Researcher: What surface does the binder cover on this bacterial polymerase beta nucleotidyltransferase domain-containing protein?

Target: MTAISPKVCDRFGLKPHTISAIQRVFAKYPQVERAILYGSRAKGNYRPGSDIDLTLFGDNLSYADLCRIETEIDDLLLPYTLDLSLYAQIDNADLREHIQRVGLVFYPS

Starting binder: NVSEERRRRLFEEFLERIKGDPLLRALFIERVEEYGANYRREFGDGPSEEMYIAMLRASLKSALRRAAELRAAQ

Folding the sequences together gives this model.
């Protein structure tokens, strides 16, 4: 039985190793309670190189934490643009509604 | 997809901007190679010029951060 397929895309149109690498960064920060994926990858209309749109939830999650997380993800040198935000700081009502309607749990998983 | 000659020119332009800093140049080269390998693993061959420039910029940003960390540790 062959255990590995050559072009396995797990969830969100991303390979499992890409998902895991990003999740491991989040796991270093207990204050990150959830990461919700939205945008084209949540709707299913993404292109292979589409952005990865993530918003973070956590009552004790600060802007300084966001900056550190962004830096760590940048250093993974993955060939994607990540759009990372704090959900609590999103003021755009249409964006918040979009996230609530189509958002998928990216982390924890 | 960006040609090999165009990639080489872009890469050399970035190296020229940091020619006075051997540590930064070494860190940059390492990151360009790692990013390129990651790109090939995810998408196969041939980034666009725009994507290649983005790879070079990301590699330089990461190299600058690492150089600052190493220098602060002295």
């Amino acid at each position: 039985m062959t255990a590995i397929s050559p072009k396995v895309c797990d969830r969100f149109g991303l390979k499992p190793h890409t998902i895991s690498a990003i999740q491991r960064v989040f796991a270093k920060y207990p204050q990150v309670e959830r990461a919700i994926l939205y945008g084209s990858r949540a709707k299913g209309n993404y292109r292979p190189g589409s952005d990865i749109d993530l918003t973070l939830f956590g009552d004790n999650l600060s802007y300084a934490d966001l900056c550190r997380i962004e830096t760590e993800i940048d250093d993974l040198l993955l060939p994607y643009t990540l759009d990372l935000s704090l959900y609590a700081q999103i003021d755009n009502a249409d964006l918040r509604e979009h996230i609530q309607r189509v958002g998928l749990v990216f982390y924890p998983s | 997809n960006v040609s090999e000659e165009r990639r080489r020119r872009l890469f050399e332009e970035f190296l020229e901007r940091i020619k006075g800093d051997p540590l930064l140049r070494a860190l940059f080269i390492e990151r360009v190679e790692e990013y390129g390998a990651n790109y090939r693993r995810e998408f196969g061959d041939g980034p666009s010029e725009e994507m290649y420039i983005a790879m070079l910029r990301a590699s330089l940003k990461s190299a600058l951060r690492r150089a600052a960390e190493l220098r602060a540790a002295q």

Modeller: The 74-residue minibinder lays its second and third helices across a patch of helix and loop. The target's Leu77, Leu78, Pro79 and Tyr80 form a largely hydrophobic centre, bordered by His17, Thr18, Pro48 and the acidic Asp74 and Asp75. Every structure and outcome here is computed, with no affinity measured.

Researcher: Taking the starting binder as the baseline, what does Met51→Glu in helix 3 do?

Modeller: It is predicted to bind better and becomes the baseline. Neither side chain touches the target steadily, and the binder's Arg41 loses a hydrogen bond to the target's His17, so the contacts don't explain the gain.

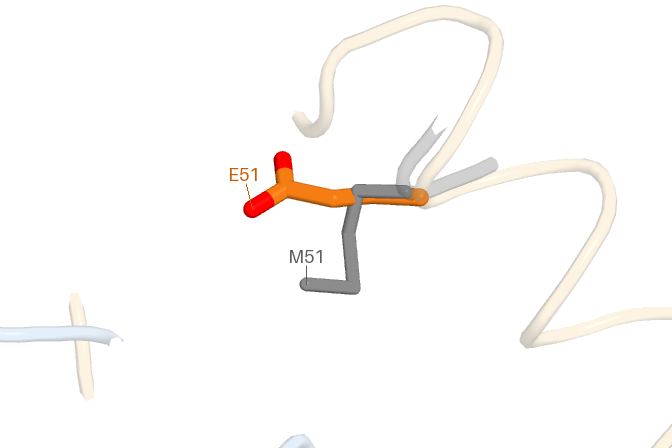
Met51→Glu, with the old side chain gray and the new one orange; target residues, blue in these close-ups, are too distant to appear. The close-ups each come from a single predicted structure, whose polar contacts are dashed; the discussion ignores those that don't recur across predictions.

Researcher: What about Asn38→Gly in helix 2, Gly46→Asp in the following loop and Ala72→Arg in helix 3?

Modeller: That variant is predicted to bind far worse, with no reliable placement on the target. Only Asn38 has steady contacts beforehand, hydrogen bonding to the backbone of the target's Leu76 and Leu77. Glycine cannot do that, but this trial doesn't single out a cause.

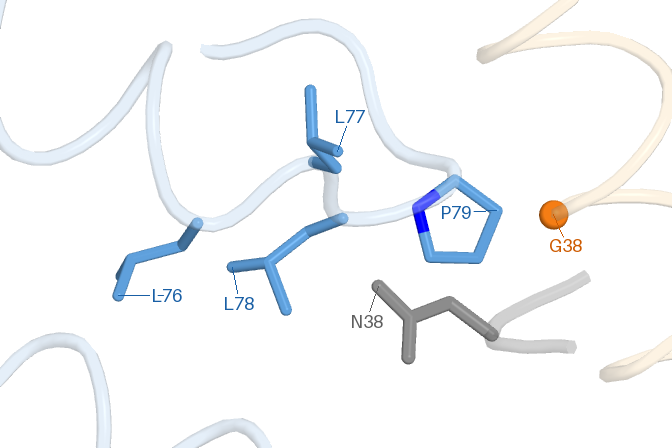
Asn38→Gly beside the target's Leu76, Leu77, Leu78 and Pro79.

Researcher: And Glu30→Arg and Arg40→Lys in helix 2, with Ala72→Arg?

Modeller: The set is predicted to be strongly deleterious. None of these positions holds a steady contact before or after, and the binder's Glu42 even gains a backbone hydrogen bond to the target's Lys15. The added positive charge might matter, but the contacts offer no explanation.

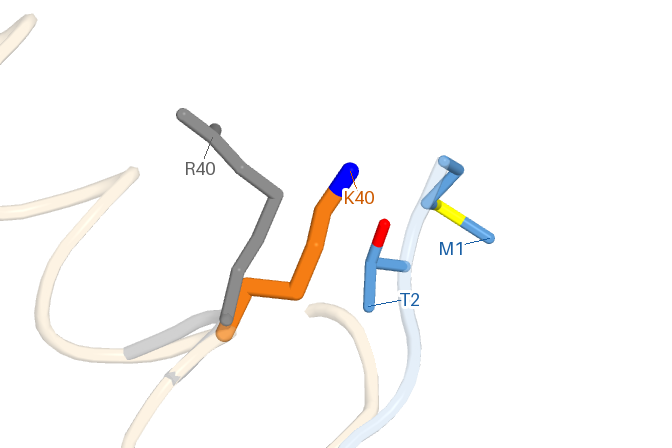
Arg40→Lys near the target's Met1 and Thr2, with the old binder laid onto the new pose.

Researcher: How do Arg41→Pro, Phe43→Val, Ala58→Val and Lys61→Asp fare?

Modeller: Binding is predicted to be much worse, and the pose becomes uncertain. In the baseline, Arg41 contacts the target's Lys15 and His17, Phe43 rests on its Pro48, Gly49, Pro79 and Tyr80, Ala58 grazes its Leu77, and Lys61 pairs with its Asp74. Proline could disrupt helix 2, valine offers less surface than a ring, and aspartate may repel the target's acid.

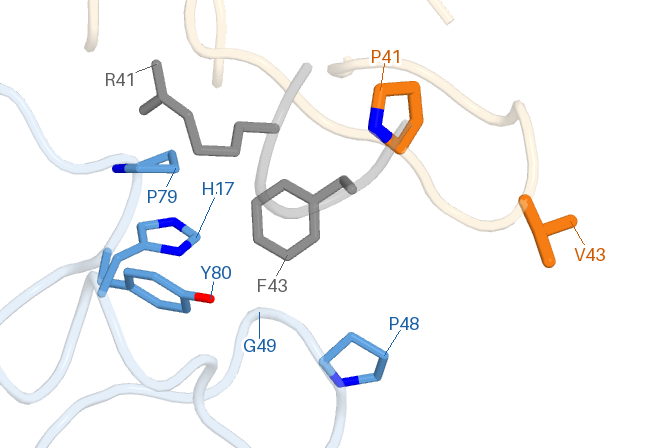
Phe43→Val and Arg41→Pro, laid onto the earlier pose near the target's His17, Pro48, Gly49, Pro79 and Tyr80.

Researcher: Suppose the end of helix 2 takes Arg41→Leu, Glu42→Asp and Phe43→Trp.

Modeller: This is predicted to bind far worse, with no dependable pose. Besides changing the contacts at 41 and 43, it shortens Glu42, which hydrogen bonds to the target's His17, Thr18 and Tyr80 while lying against its Pro79. Aspartate may not reach those partners, and tryptophan may be too bulky, though neither is tested alone.

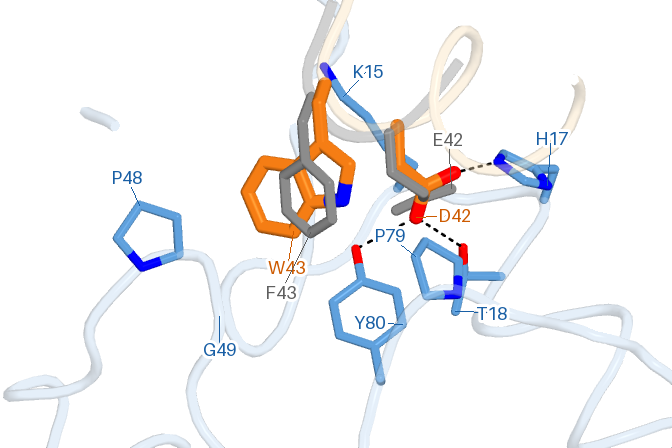
Glu42→Asp and Phe43→Trp among the target's Lys15, His17, Thr18, Pro48, Gly49, Pro79 and Tyr80.

Researcher: What follows from Glu34→Met, Asn38→Ser, Arg41→His and Lys61→Arg?

Modeller: They are predicted to be heavily deleterious as a group, leaving the binding position unresolved. All replace contacting residues: Glu34 leans on the target's Leu77, Asn38 bonds to the backbone there, Arg41 lies against its His17, and Lys61 forms a salt bridge with its Asp74. The blame can't be apportioned.

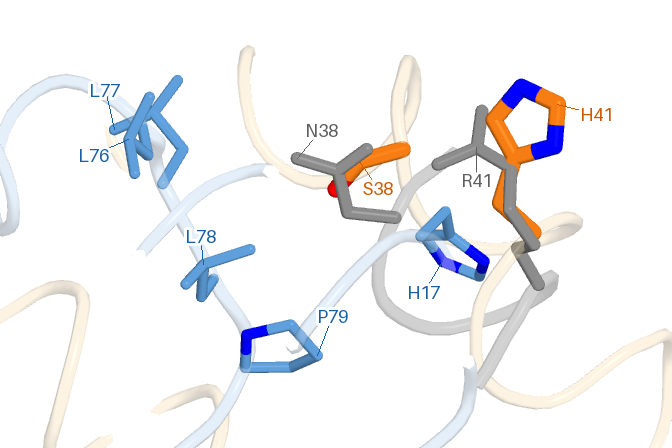
Asn38→Ser and Arg41→His with the target's His17 and Leu76 through Pro79.

Researcher: Does Val2→Leu, near the binder's amino terminus, matter?

Modeller: It is predicted to be neutral, so the baseline stays. The binder's Arg41 regains its hydrogen bond to the target's His17, but position 2 makes no lasting contact with either side chain.

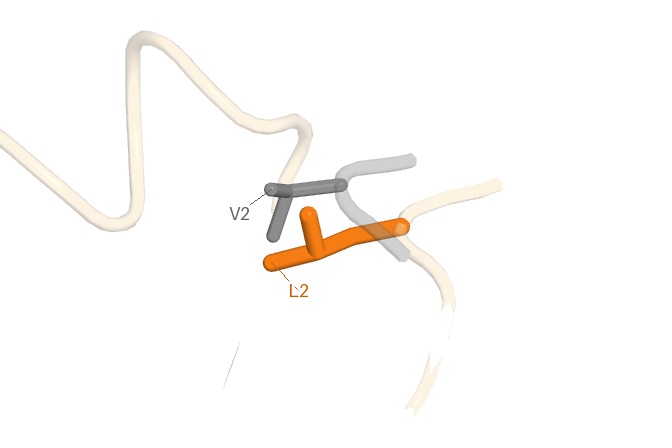
Val2→Leu, with no target residue near enough to draw.

Researcher: How about Arg41→Tyr with Ser62→Ile and Arg65→Tyr in helix 3?

Modeller: The variant is predicted to bind much worse and finds no convincing pose. Baseline Ser62 hydrogen bonds to the target's Asp75, and Arg65 forms a salt bridge with it while touching its Thr71. Isoleucine lacks the hydroxyl and tyrosine the charge, which plausibly suits this acidic edge poorly. Losing Arg41 beside the target's His17 could also contribute.

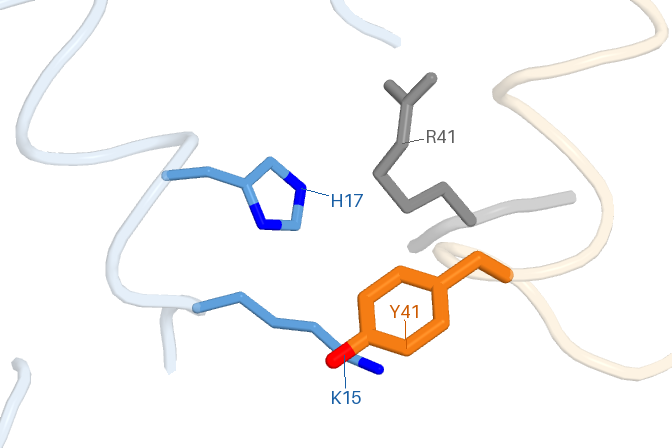
Arg41→Tyr, laid onto the earlier pose beside the target's Lys15 and His17.

Researcher: And Tyr39→His in helix 2?

Modeller: The mutation is predicted to be neutral and isn't kept. Both rings sit against the target's Pro79, suggesting that this contact doesn't need tyrosine specifically.

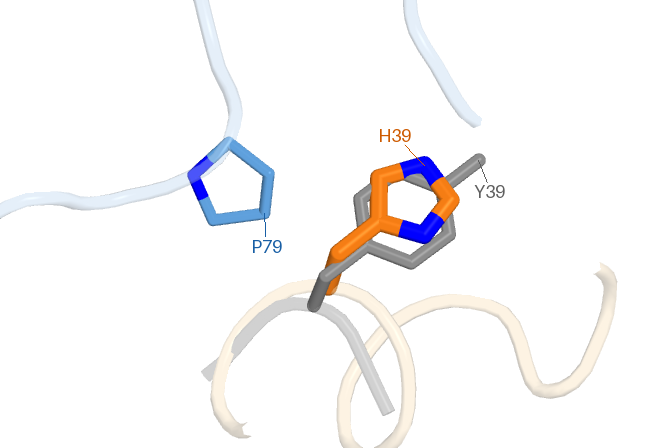
Tyr39→His against the target's Pro79.

Researcher: What happens with Val2→Leu, Tyr39→Leu, Gly46→Asp and Ala68→Glu?

Modeller: Together they are predicted to be beneficial, and all four enter the baseline. Only Leu39 touches the target, keeping the Pro79 contact with an aliphatic side chain. The pose shifts: the binder's Arg31 leaves the target's Leu77 for a salt bridge with Asp75, and the binder's Tyr35 leaves Pro79 and moves its hydrogen bond from the backbone of Leu78 to that of Asp74. The binder's Glu51 now meets the target's Pro48. This new seating may explain the gain, but no single mutation can claim it.

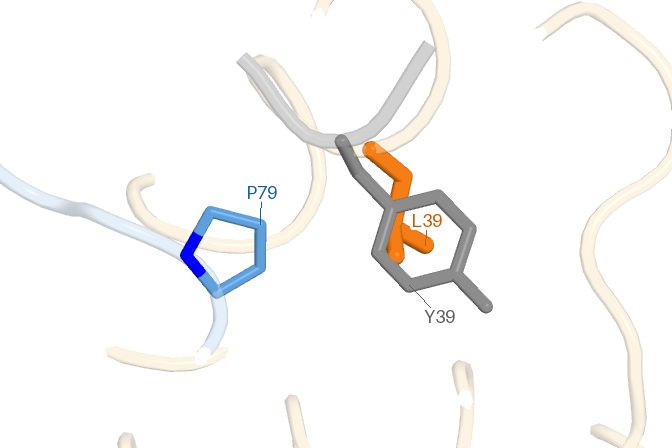
Tyr39→Leu against the target's Pro79.

Researcher: From there, what do Asp45→Glu in the loop and Glu51→Gln and Leu64→Glu in helix 3 do?

Modeller: They are predicted to bind worse. Gln51 lacks the contact Glu51 makes with the target's Pro48, while positions 45 and 64 stay out of contact. The binder shifts, with its Arg31 and Tyr35 giving up their bonds to the target's Asp75 and Asp74 and returning to its Leu77 and Pro79.

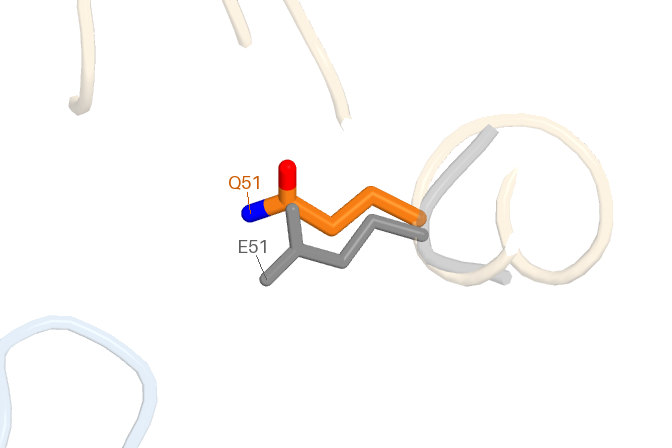
Glu51→Gln, with the old binder laid onto the new pose and no target residue close enough to show.

Researcher: What about Ser62→Val alone?

Modeller: A strongly deleterious effect is predicted. Valine still touches the target's Asp74, as serine does, but the binder's Arg31 and Tyr35 lose their bonds to the acidic edge, and its Arg57 stops resting on the target's Thr81. A larger, branched, nonpolar group probably fits badly against that aspartate.

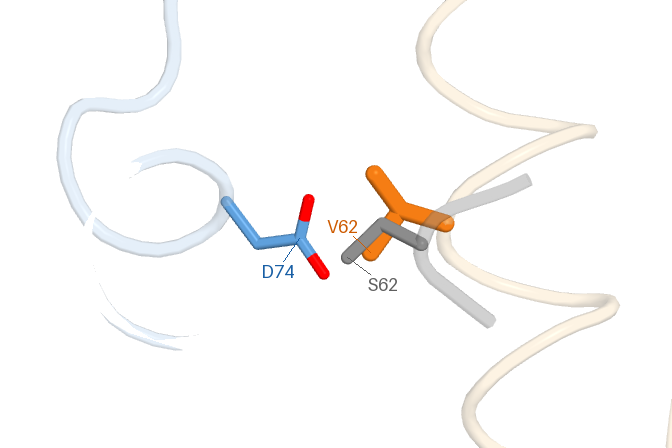
Ser62→Val beside the target's Asp74.

Researcher: And Ala73→Arg, at the end of helix 3?

Modeller: That is predicted to be neutral, leaving the baseline unchanged. Neither residue engages the target steadily.

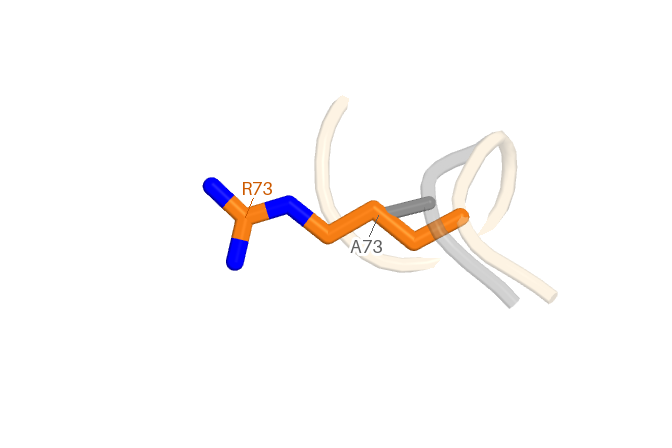
Ala73→Arg, with no target residue within drawing range.

Researcher: How does the binder take Leu39→Ile, Ala58→Thr, Arg65→Lys and Glu69→Ala?

Modeller: It is predicted to bind far worse. Thr58 adds a hydrogen bond to the backbone of the target's Tyr80, but Ile39 loses the target's Pro79 and Ala69 cannot bond to its Thr71. Arg65 bridges to both the target's Glu70 and Asp74, whereas Lys65 keeps only Asp74. Those losses may together outweigh the new bond.

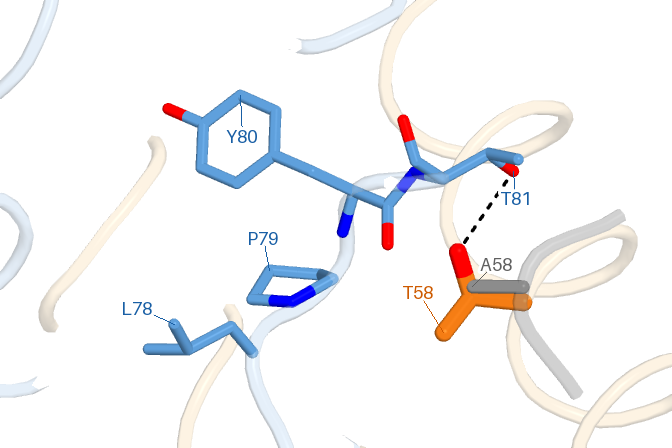
Ala58→Thr near the target's Leu78, Pro79, Tyr80 and Thr81.

Researcher: What about Met55→Gln, Arg57→Ala and Lys61→Arg, all in helix 3?

Modeller: These are predicted to be deleterious, and the pose moves. Gln55 drops methionine's contact with the target's Pro79. Ala57 forfeits arginine's salt bridge to the target's Asp51 and hydrogen bond to its Thr81. Position 61 trades a hydrogen bond to the target's Leu82 backbone for a salt bridge with its Asp74, which apparently doesn't compensate.

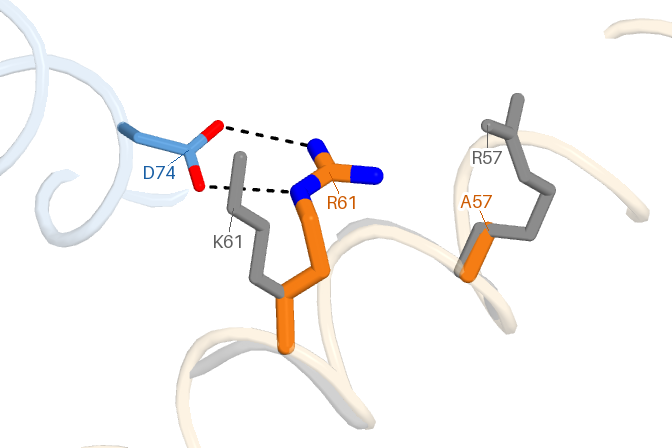
Lys61→Arg and Arg57→Ala with the target's Asp74, the old binder laid onto the new pose.

Researcher: What does Arg65→Phe do by itself?

Modeller: It is predicted to bind much worse. The ring settles on the target's Thr71, and the salt bridges from this position to its Glu70 and Asp74 disappear. The binder's Arg31 switches from the target's Asp75 to Asp74, yet the loss remains large. I infer that these acids favor arginine's charge and reach, consistent with the tyrosine and lysine variants.

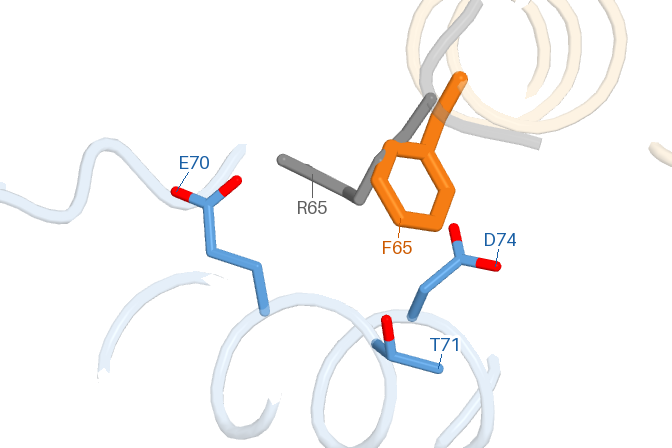
Arg65→Phe with the target's Glu70, Thr71 and Asp74.

Researcher: And Glu34→Pro, Glu42→Ala, Ser48→Ala and Ser62→Gln?

Modeller: The combination is predicted to be severely deleterious, with no trustworthy pose. Proline may distort helix 2 where it meets the target's Leu77, Ala42 cannot make glutamate's side-chain bonds to the target's His17, Thr18 and Tyr80, and Gln62 may crowd its Asp74. The binder's Ser48 only brushes the target's Pro48 to begin with.

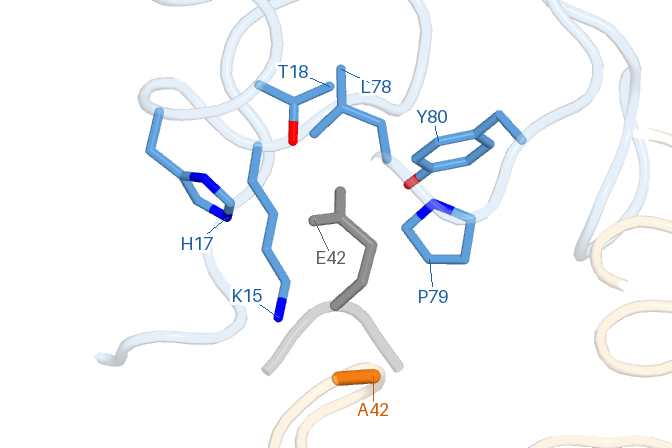
Glu42→Ala, laid onto the earlier pose among the target's Lys15, His17, Thr18, Leu78, Pro79 and Tyr80.

Researcher: What comes of Asn38→Gly, Glu50→Arg and Lys61→Leu?

Modeller: This trial is predicted to bind better and becomes the baseline. Where Glu50 simply touches the target's Pro48, Arg50 hydrogen bonds to its backbone and lies along the target's Arg47, despite their like charges. Gly38 and Leu61 give up hydrogen bonds to the target's Leu77 and Leu82 backbone and barely reach its surface, while the binder's Arg31 gains one to the target's Asp74 backbone. Credit belongs to the set, but Asn38 and Lys61 are evidently dispensable here.

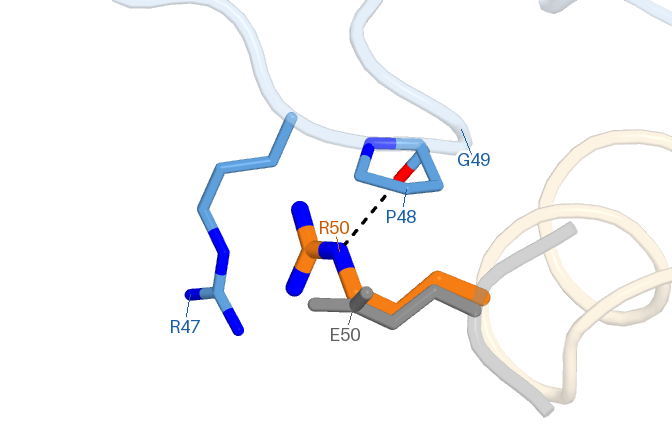
Glu50→Arg beside the target's Arg47, Pro48 and Gly49.

Researcher: And Glu51→Asp?

Modeller: It is predicted to bind far worse, and no pose is well supported. Glu51 rests against the target's Pro48. Aspartate keeps the charge but is shorter and less suited to helices, so reach or helix stability may be responsible.

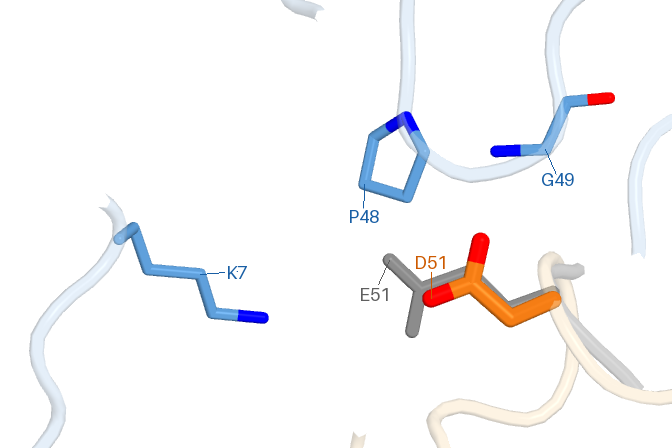
Glu51→Asp, laid onto the earlier pose near the target's Lys7, Pro48 and Gly49.

Researcher: Which design comes out best, and what does this target want?

Modeller: The best carries Val2→Leu, Asn38→Gly, Tyr39→Leu, Gly46→Asp, Glu50→Arg, Met51→Glu, Lys61→Leu and Ala68→Glu. It is predicted to bind far better than the start, with a confidently modelled interface.

Final binder: NLSEERRRRLFEEFLERIKGDPLLRALFIERVEEYGAGLRREFGDDPSEREYIAMLRASLLSALRRAEELRAAQ

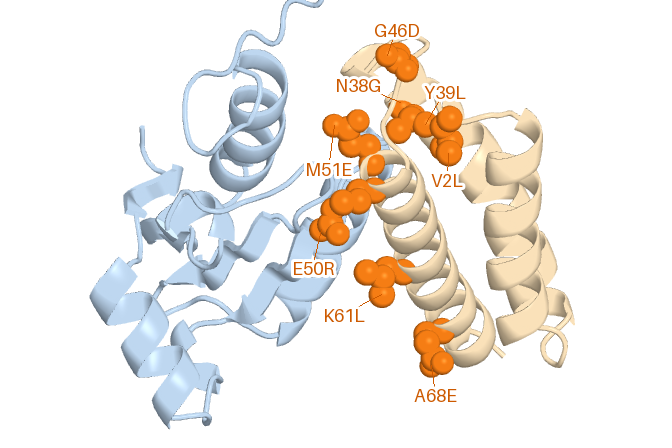
The final complex, with the target pale blue, the binder pale orange and side chains that differ from the start as orange spheres.

The predictions favor nonpolar cover for the target's Leu77 to Tyr80, supplied by the binder's Tyr35, Leu39, Phe43 and Met55. Around that centre they favor long side chains: Glu42 bonding to the target's His17, Thr18 and Tyr80, Arg50 and Glu51 at its Pro48, and Arg57 reaching its Asp51 and Thr81. The target's Asp74 suits a small polar Ser62 and a charged Arg65, with the binder's Arg31 and Tyr35 bonding to its backbone.

The clearest things to avoid, each shown by a lone mutation, are valine at binder position 62, phenylalanine at 65 and aspartate at 51. The predictions also disfavor shortening Glu42, removing Arg57 and putting proline in helix 2, though that evidence comes only from combined mutations.